Replacements in a minibinder against an HxlR-family regulator

The starting design was an 81-residue helical minibinder that lay against an HxlR-family transcriptional regulator from Bacteroidota, using mainly its first two helices and the loop between them.

Target sequence: MQVVEIIMKEIKKRSGCPVSSSLDLFGDKWSLLIVRDLMYYKKCTYGDFLKSDEKIATNILAARLSTLEDAGIIVKLDHPESKVKFLYQLSEKGINLLPVLIEMYIWGEKYFMLSEHHIEFLKEIKKDKQAFIDKLTGKMKKAIVSK

Starting design: SLVAIEAASVAAEVQAVLSNIPPGDVPPDSPSGRVLKRMRRRFFDYVMTDDEAEEAEFARLSREDLRELRRTLREERRARQ

Structure prediction before any mutation:
Amino acid sequence: MQVVEIIMKEIKKRSGCPVSSSLDLFGDKWSLLIVRDLMYYKKCTYGDFLKSDEKIATNILAARLSTLEDAGIIVKLDHPESKVKFLYQLSEKGINLLPVLIEMYIWGEKYFMLSEHHIEFLKEIKKDKQAFIDKLTGKMKKAIVSK
Amino acid sequence: SLVAIEAASVAAEVQAVLSNIPPGDVPPDSPSGRVLKRMRRRFFDYVMTDDEAEEAEFARLSREDLRELRRTLREERRARQ
């Protein structure tokens, strides 16, 4: 009966479409930007996220961090210099969103004005996109295992 | 390894810079534009290498590039004012 009960819970929770399930986790305006910022800065405090150019509201940020942590996309770490602050870091699951962000960046090139520097950056990625993604992903995962 | 961690940290800073330059903000032939081109080439060489000596050299040179970029951007903004 346990197997059937698990199957029924899966059916009731999900549409059955993985695109839909992904959007349940990061289909808002903020979740992928939090992931982006952690790819740039590795470890961020709550206050670091508030400094982003997109200017996320405090209540929204708290809710998104909680959801991303519950989903295993980010991990919360004790801050080495503060009893009240936490550091956030991508998990391995979170680092695996890099291909999604790269594809959004490539799609955006076609429709949004980009600097020459963005265009040249994307041109290099496109020369061997999968190799670039695999290599960068590996380097990021190697860095989270250290320390 | 400590080398890999330091290089990854510098690479993330470089990636943030290269990914967020607004349109029209830094002409490619400007001093800052030439620094950005050099940073981009080093970044891609870093991503593709397996050699820790090359990672360490990347980190050293890219820290220098980041400092130079800050200086040239400041000078170019002052010249526009």

The first helix rested against target Tyr40, and the loop ran past target Ser115, Glu116 and His117. On the second helix, Phe43, Phe44 and Val47 covered a hydrophobic patch around target Phe121 and Phe132. Further along, binder Asp50 and Glu55 formed salt bridges with target Lys135 and Lys139, respectively.

All structures here were modeled, so every binding effect is a prediction rather than a measurement. Each design was made from, and compared with, the best one so far, called the incumbent.

1. Gln15→Asn with Pro28→Ala was flagged for a large predicted affinity loss. Gln15, in the first helix, had touched target Tyr40, and loop residue Pro28 had touched target Glu116. Both replacements were smaller and may have given up contact, but the design could not be placed reliably, so the cause stayed open.

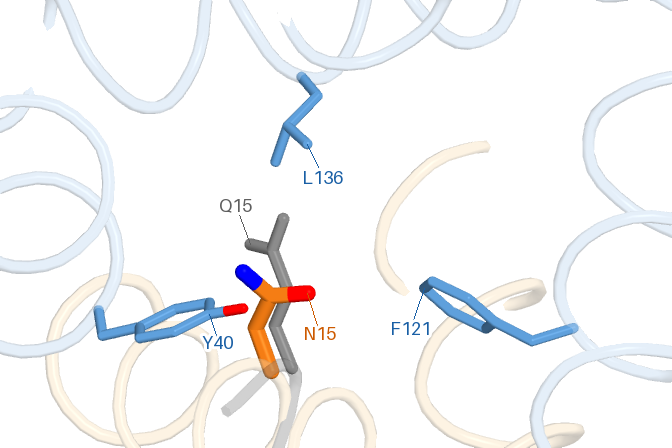
Gln15→Asn overlaid on the earlier pose near target Tyr40, Phe121 and Leu136, with the old side chain gray, the new one orange and target residues blue. Dashes in these pictures mark polar contacts in a single prediction; the text counts only contacts that most of the models share.

2. With Ser1→Gln and Pro28→His, the binder was predicted to be about as tight as the incumbent. The N-terminal residue lost a marginal contact with target Ser146. His28 hydrogen-bonded to target Glu116 and also reached target His117, yet these extra contacts brought no net advantage, and the incumbent stayed.

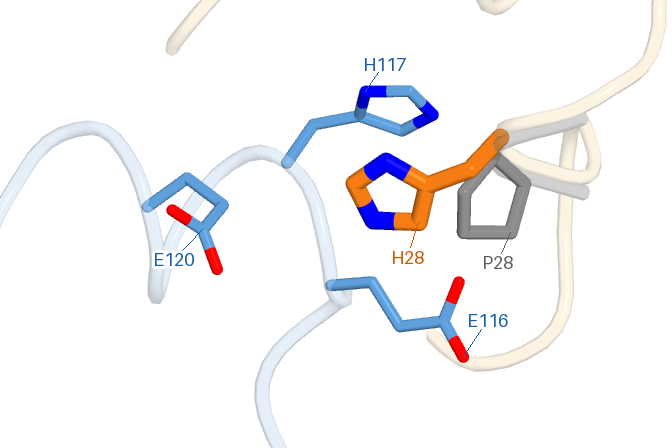
Pro28→His beside target Glu116, His117 and Glu120.

3. It seemed from the model that Leu36→Met with Asp50→Lys left affinity far lower. Leu36, in the second helix, had leaned on target His117. Lys50 put a positive charge where Asp50 had paired with target Lys135, so repulsion was plausible, though no dependable pose emerged and Met36 may have contributed.

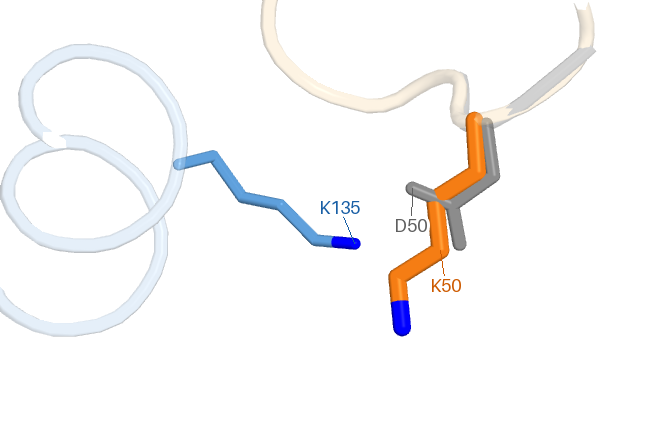
Asp50→Lys overlaid on the earlier pose near target Lys135.

4. For Ser19→Glu with Asn20→Asp, the computed verdict was a severely impaired binder. Ser19, ending the first helix, had sat against target Tyr40 with its backbone hydrogen-bonded to target His118, while Asn20 only grazed both. A long, charged glutamate may have fitted poorly in the serine's place, but the binding mode was too uncertain to tell.

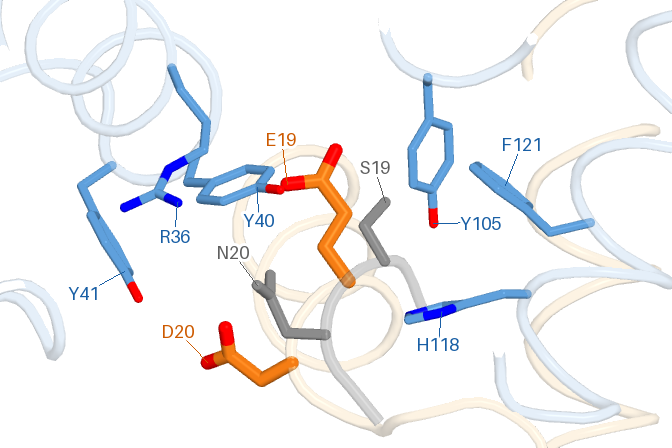
Ser19→Glu and Asn20→Asp overlaid on the earlier pose near target Tyr40, Tyr105 and His118.

5. Ile21→Asn with Met48→Tyr drew a flag for a large predicted drop in affinity. Loop residue Ile21 had contacted target Ser115 and His117, with a backbone hydrogen bond to the serine. Met48, ending the second helix, had rested on target Lys135. The model found no convincing placement, and neither replacement could be singled out.

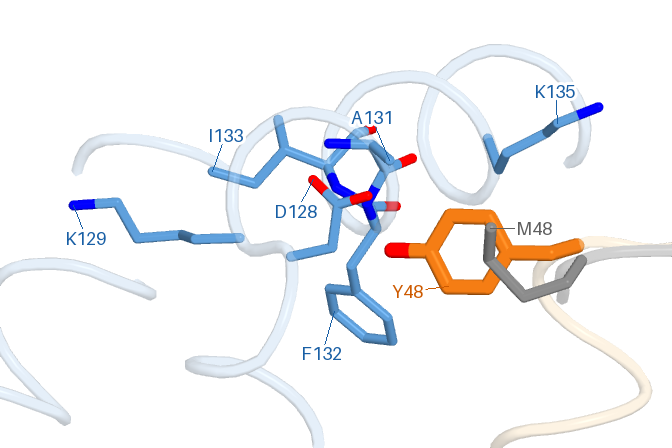
Met48→Tyr overlaid on the earlier pose near target Ala131, Phe132 and Lys135.

6. Pro28→Leu and Leu36→Ile gave a binder expected to be tighter than the incumbent. Leu28 extended the proline's contact with target Glu116 to target His117, which Ile36 continued to touch. Two aliphatic side chains may have covered that histidine more snugly, though their contributions were not separated. Both were carried forward.

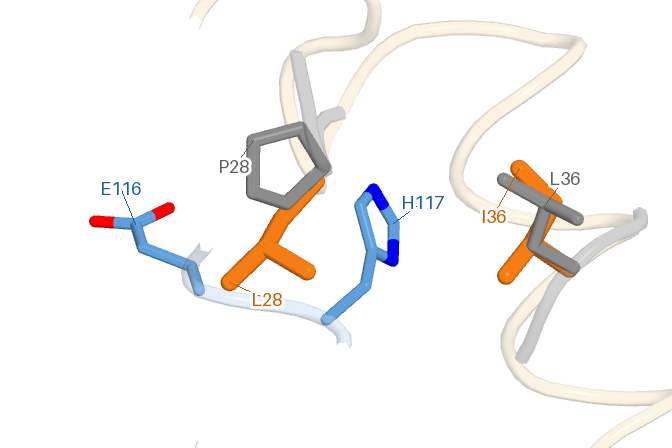
Pro28→Leu and Leu36→Ile beside target Glu116 and His117.

7. Leu28→Lys with Met48→Leu appeared to leave predicted affinity lower. Lys28 only brushed target Glu116 despite their opposite charges, and it lost target His117. Leu48 added target Phe132 to the Lys135 contact. The whole binder also shifted, trading several contacts and losing the backbone hydrogen bond from its Val26 to target His117. Poorer loop packing may have outweighed any gain.

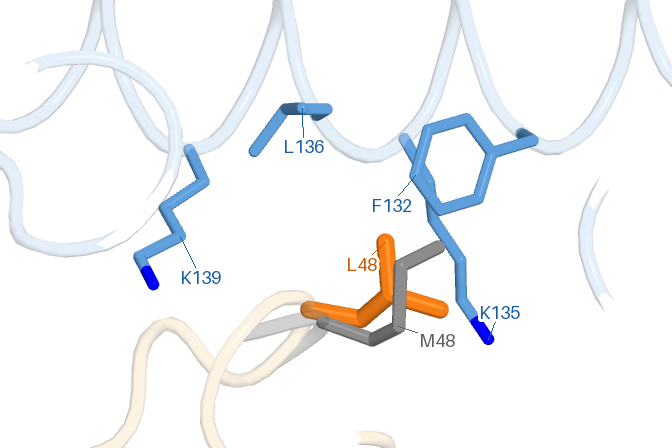
Met48→Leu near target Phe132 and Lys135, with the old binder laid onto the new pose.

8. The verdict on Leu28→Phe with Gly33→Gln was a greatly impaired binder in the model. Leu28 had lain against target Glu116 and His117, and Gly33, in the second helix, had just reached that histidine. Adding bulk at both positions could have crowded it, although there was no trustworthy pose to check.

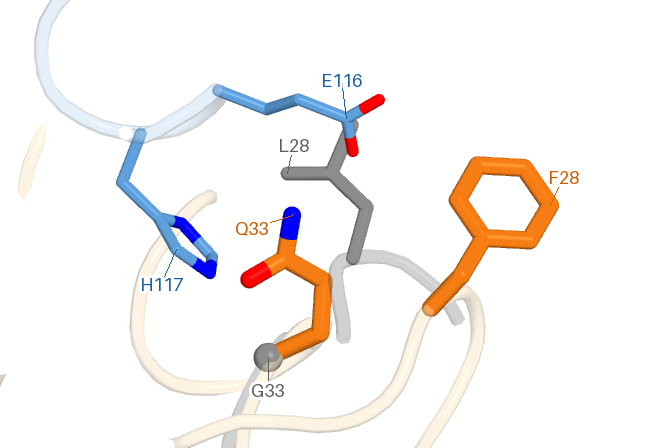
Leu28→Phe and Gly33→Gln overlaid on the earlier pose near target Glu116 and His117.

9. Ala4→Asp with Ile21→Thr was flagged as a steep predicted affinity loss. Ala4, early in the first helix, had made no lasting target contact, while Ile21 had touched target His117. Both replacements added polarity, but the design settled into no clear pose, and the old contacts did not explain so large a drop.

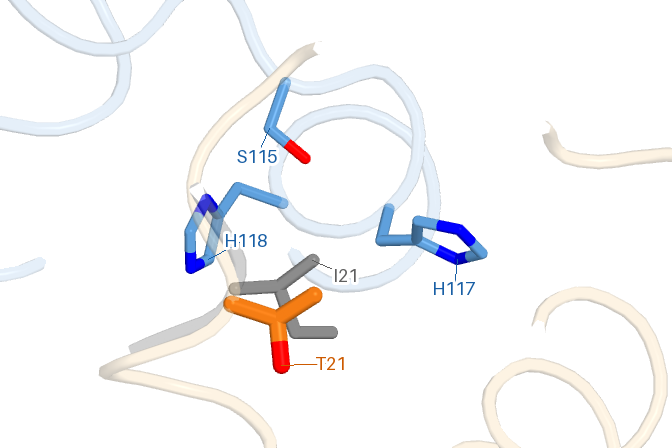
Ile21→Thr overlaid on the earlier pose near target Ser115, His117 and His118.

10. With Ser19→Ala and Pro27→Leu, the modeled binder was far looser than the incumbent. Ser19 had bonded to target His118 through its backbone, which alanine could also do, and Pro27 had only skimmed target His117. Losing the hydroxyl or the proline's restraint on the loop might have mattered, but the pose was unresolved.

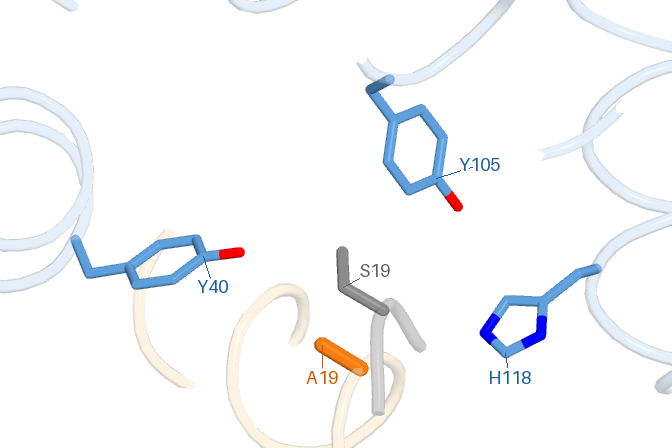
Ser19→Ala overlaid on the earlier pose near target Tyr40, Tyr105 and His118.

11. It seemed that Gln15→Phe with Lys37→Arg left computed affinity higher. Where glutamine had touched only target Tyr40, Phe15 also reached target Leu98 and Phe121, a greasy setting suited to an aromatic ring. Arg37, in the second helix, went from no steady contact to grazing target His117. Elsewhere, binder Asn20 gained a hydrogen bond to target Tyr40, and binder Phe43 reached target Leu136. Phe15 looked the likelier contributor, though it was not isolated. This pair entered the incumbent.

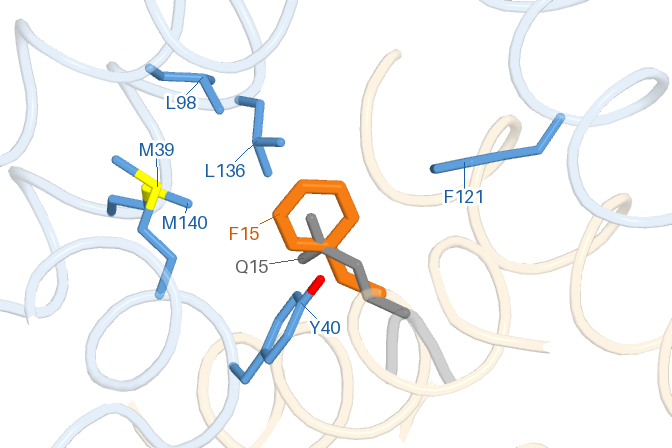
Gln15→Phe among target Met39, Tyr40, Leu98 and Phe121.

12. For Pro23→Leu, the predicted verdict was an equivalent binder. The loop proline had rested on target Met113 and Leu114, whereas leucine made only glancing contact with target Ser115. The proline's contacts were apparently dispensable, and the incumbent was unchanged.

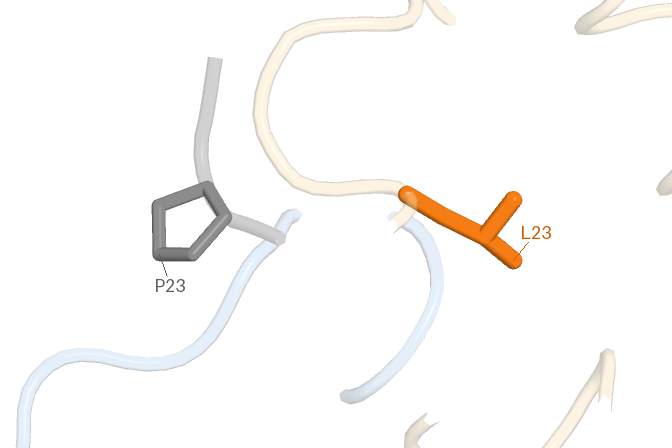
Pro23→Leu, with the old binder laid onto the new pose and no target residue close enough to draw.

13. Leu28→Arg with Val47→Ala raised a flag for a predicted affinity loss. Arg28 exchanged leucine's packing for faint contacts with target Glu116, His117 and Glu120, forming no salt bridge. Ala47 kept target Phe132 but no longer reached target Lys135 or Leu136. Thinner packing at either site could have accounted for the decline, even though binder Val26 gained contact with target His117.

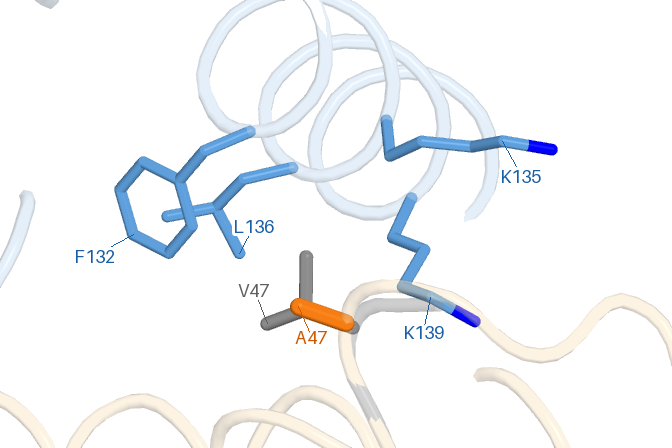
Val47→Ala beside target Phe132, Lys135 and Leu136.

14. Phe44→Leu and Thr49→Ser produced a binder computed to be about as tight as the incumbent. Leu44 retained target Glu124 and Phe132 but lost Phe121 and Ile125. Ser49, just past the second helix, preserved the backbone hydrogen bond to target Lys139. New contacts elsewhere, including a salt bridge from binder Arg37 to target Glu120, may have compensated. Neither replacement was kept.

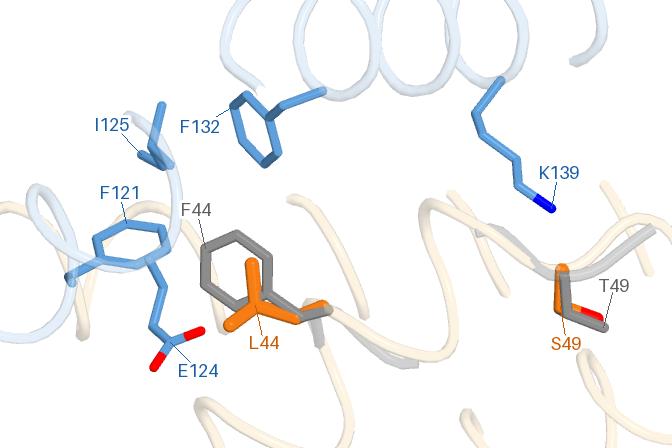
Phe44→Leu and Thr49→Ser near target Phe121, Ile125, Phe132 and Lys139.

15. Asn20→Asp with Ile21→Asn seemed to leave predicted affinity higher. The local contacts did not explain this: Asp20 lost its hydrogen bond and packing with target Tyr40 and approached the like-charged target Asp53, while Asn21 gave up target Ser115 and His117. Binder Phe15 did gain target Leu136, and binder Met48 gained target Phe132, so the helices may have seated better. Both replacements were adopted, although each had appeared earlier in a pair that fared badly.

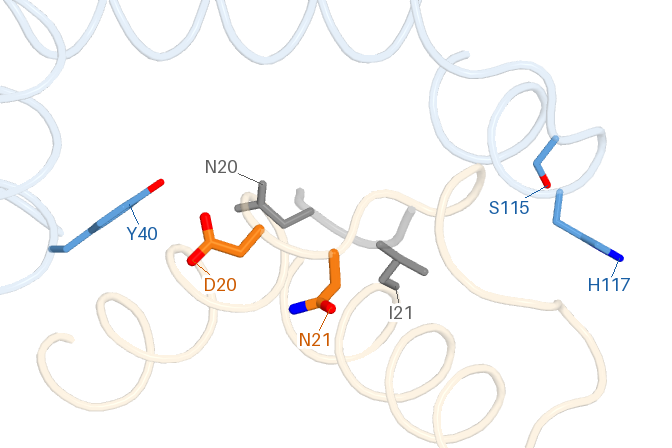
Asn20→Asp and Ile21→Asn near target Tyr40, Ser115 and His117.

16. On Tyr46→Met with Asp50→Glu, the modeled verdict was an impaired binder. Met46, in the second helix, kept the packing and backbone hydrogen bond with target Lys139, and Glu50 kept the salt bridge to target Lys135. Binder Phe43 lost target Leu136, perhaps reflecting a subtle repacking, but the contacts offered little other explanation.

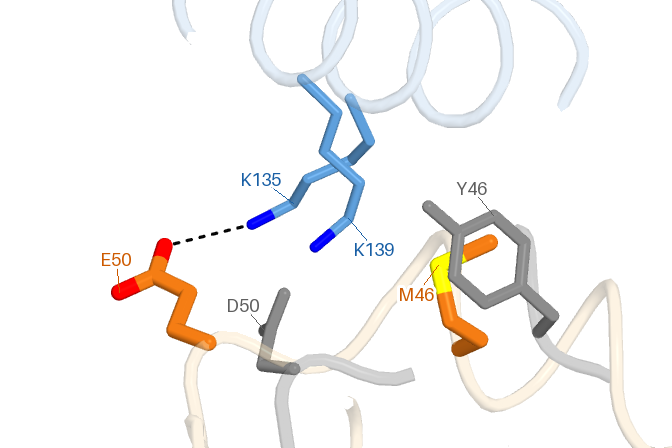
Tyr46→Met and Asp50→Glu beside target Lys135 and Lys139.

17. Ala16→Asp with Arg40→Tyr was flagged for a major predicted affinity loss. Asp16, in the first helix, stayed against target Tyr40 and added a hydrogen bond to target Tyr41. The new tyrosine in the binder's second helix kept arginine's contact with target Phe121 and hydrogen-bonded to target His118. Those bonds may not have repaid the cost of partly burying a carboxylate, or of removing a positive charge near target Glu120.

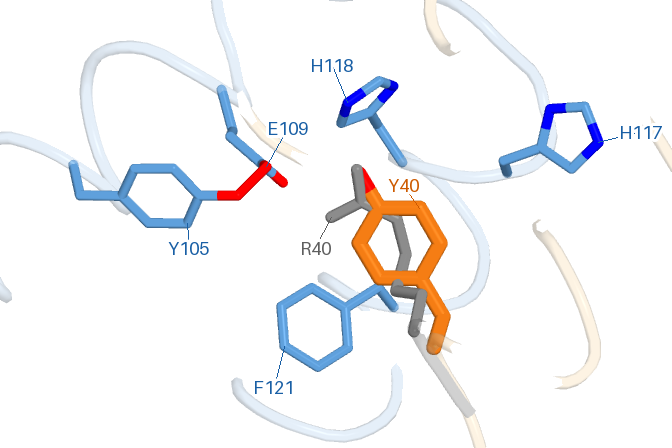
Binder Arg40→Tyr near target Tyr105, His117, His118 and Phe121.

18. With Met48→Tyr alone, the binder was predicted to be tighter than the incumbent. Tyrosine kept methionine's contacts with target Phe132 and Lys135, added target Ala131 and hydrogen-bonded to the backbone of target Phe132. A ring with a polar tip apparently suited this edge of the hydrophobic patch, and it was kept. Since Asn21 was already present, the incumbent now held both replacements from design 5, suggesting that their effect depended on the surrounding sequence.

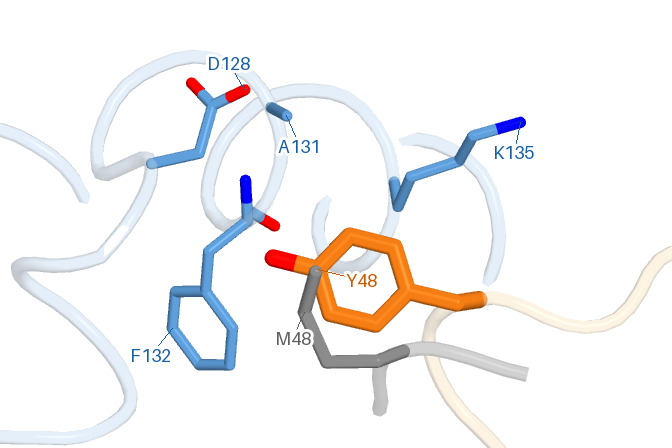
Met48→Tyr beside target Asp128, Ala131, Phe132 and Lys135.

Design 18 was the best overall and was predicted to bind far better than the start, with a confidently modeled interface. It carried Gln15→Phe, Asn20→Asp, Ile21→Asn, Pro28→Leu, Leu36→Ile, Lys37→Arg and Met48→Tyr.

Final design: SLVAIEAASVAAEVFAVLSDNPPGDVPLDSPSGRVIRRMRRRFFDYVYTDDEAEEAEFARLSREDLRELRRTLREERRARQ

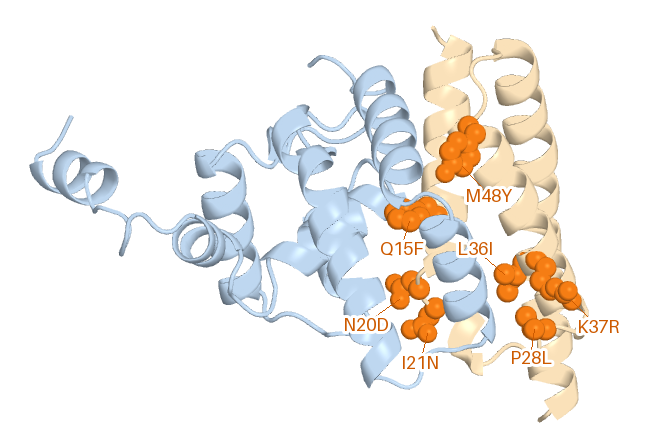
The final complex, with the target pale blue, the binder pale orange and side chains that differ from the start as orange spheres.

For this target, the predictions favored broad hydrophobic coverage. Binder Phe15 lay among target Met39, Tyr40, Leu98 and Phe121, while binder Phe43, Phe44 and Val47 covered the patch formed by target Phe121, Phe132 and Leu136. Leucine appeared tolerable at binder position 44. Tyrosine at 48, capping the patch, was the only gain traced to a single replacement.

The predictions also favored medium-sized aliphatic side chains at binder positions 28 and 36, against target His117, and small residues at 16 and 19, against target Tyr40. In the final model, binder Ser19 hydrogen-bonded to that tyrosine, and Asp20 touched it again. Binder Arg40 lay on target Glu120 and Phe121, and binder Glu55 paired with target Lys139. Backbone hydrogen bonds to target His117, His118 and Lys139 tied down the loops and helix ends.

The choices to avoid were less certain, because all came in pairs. The predictions disfavored lysine or arginine at binder position 28, added bulk at 28 and 33 together, a shortened side chain at 47, acids at 16 or 19, and a positive charge facing target Lys135. An extra hydrogen bond was not enough on its own to signal a better design.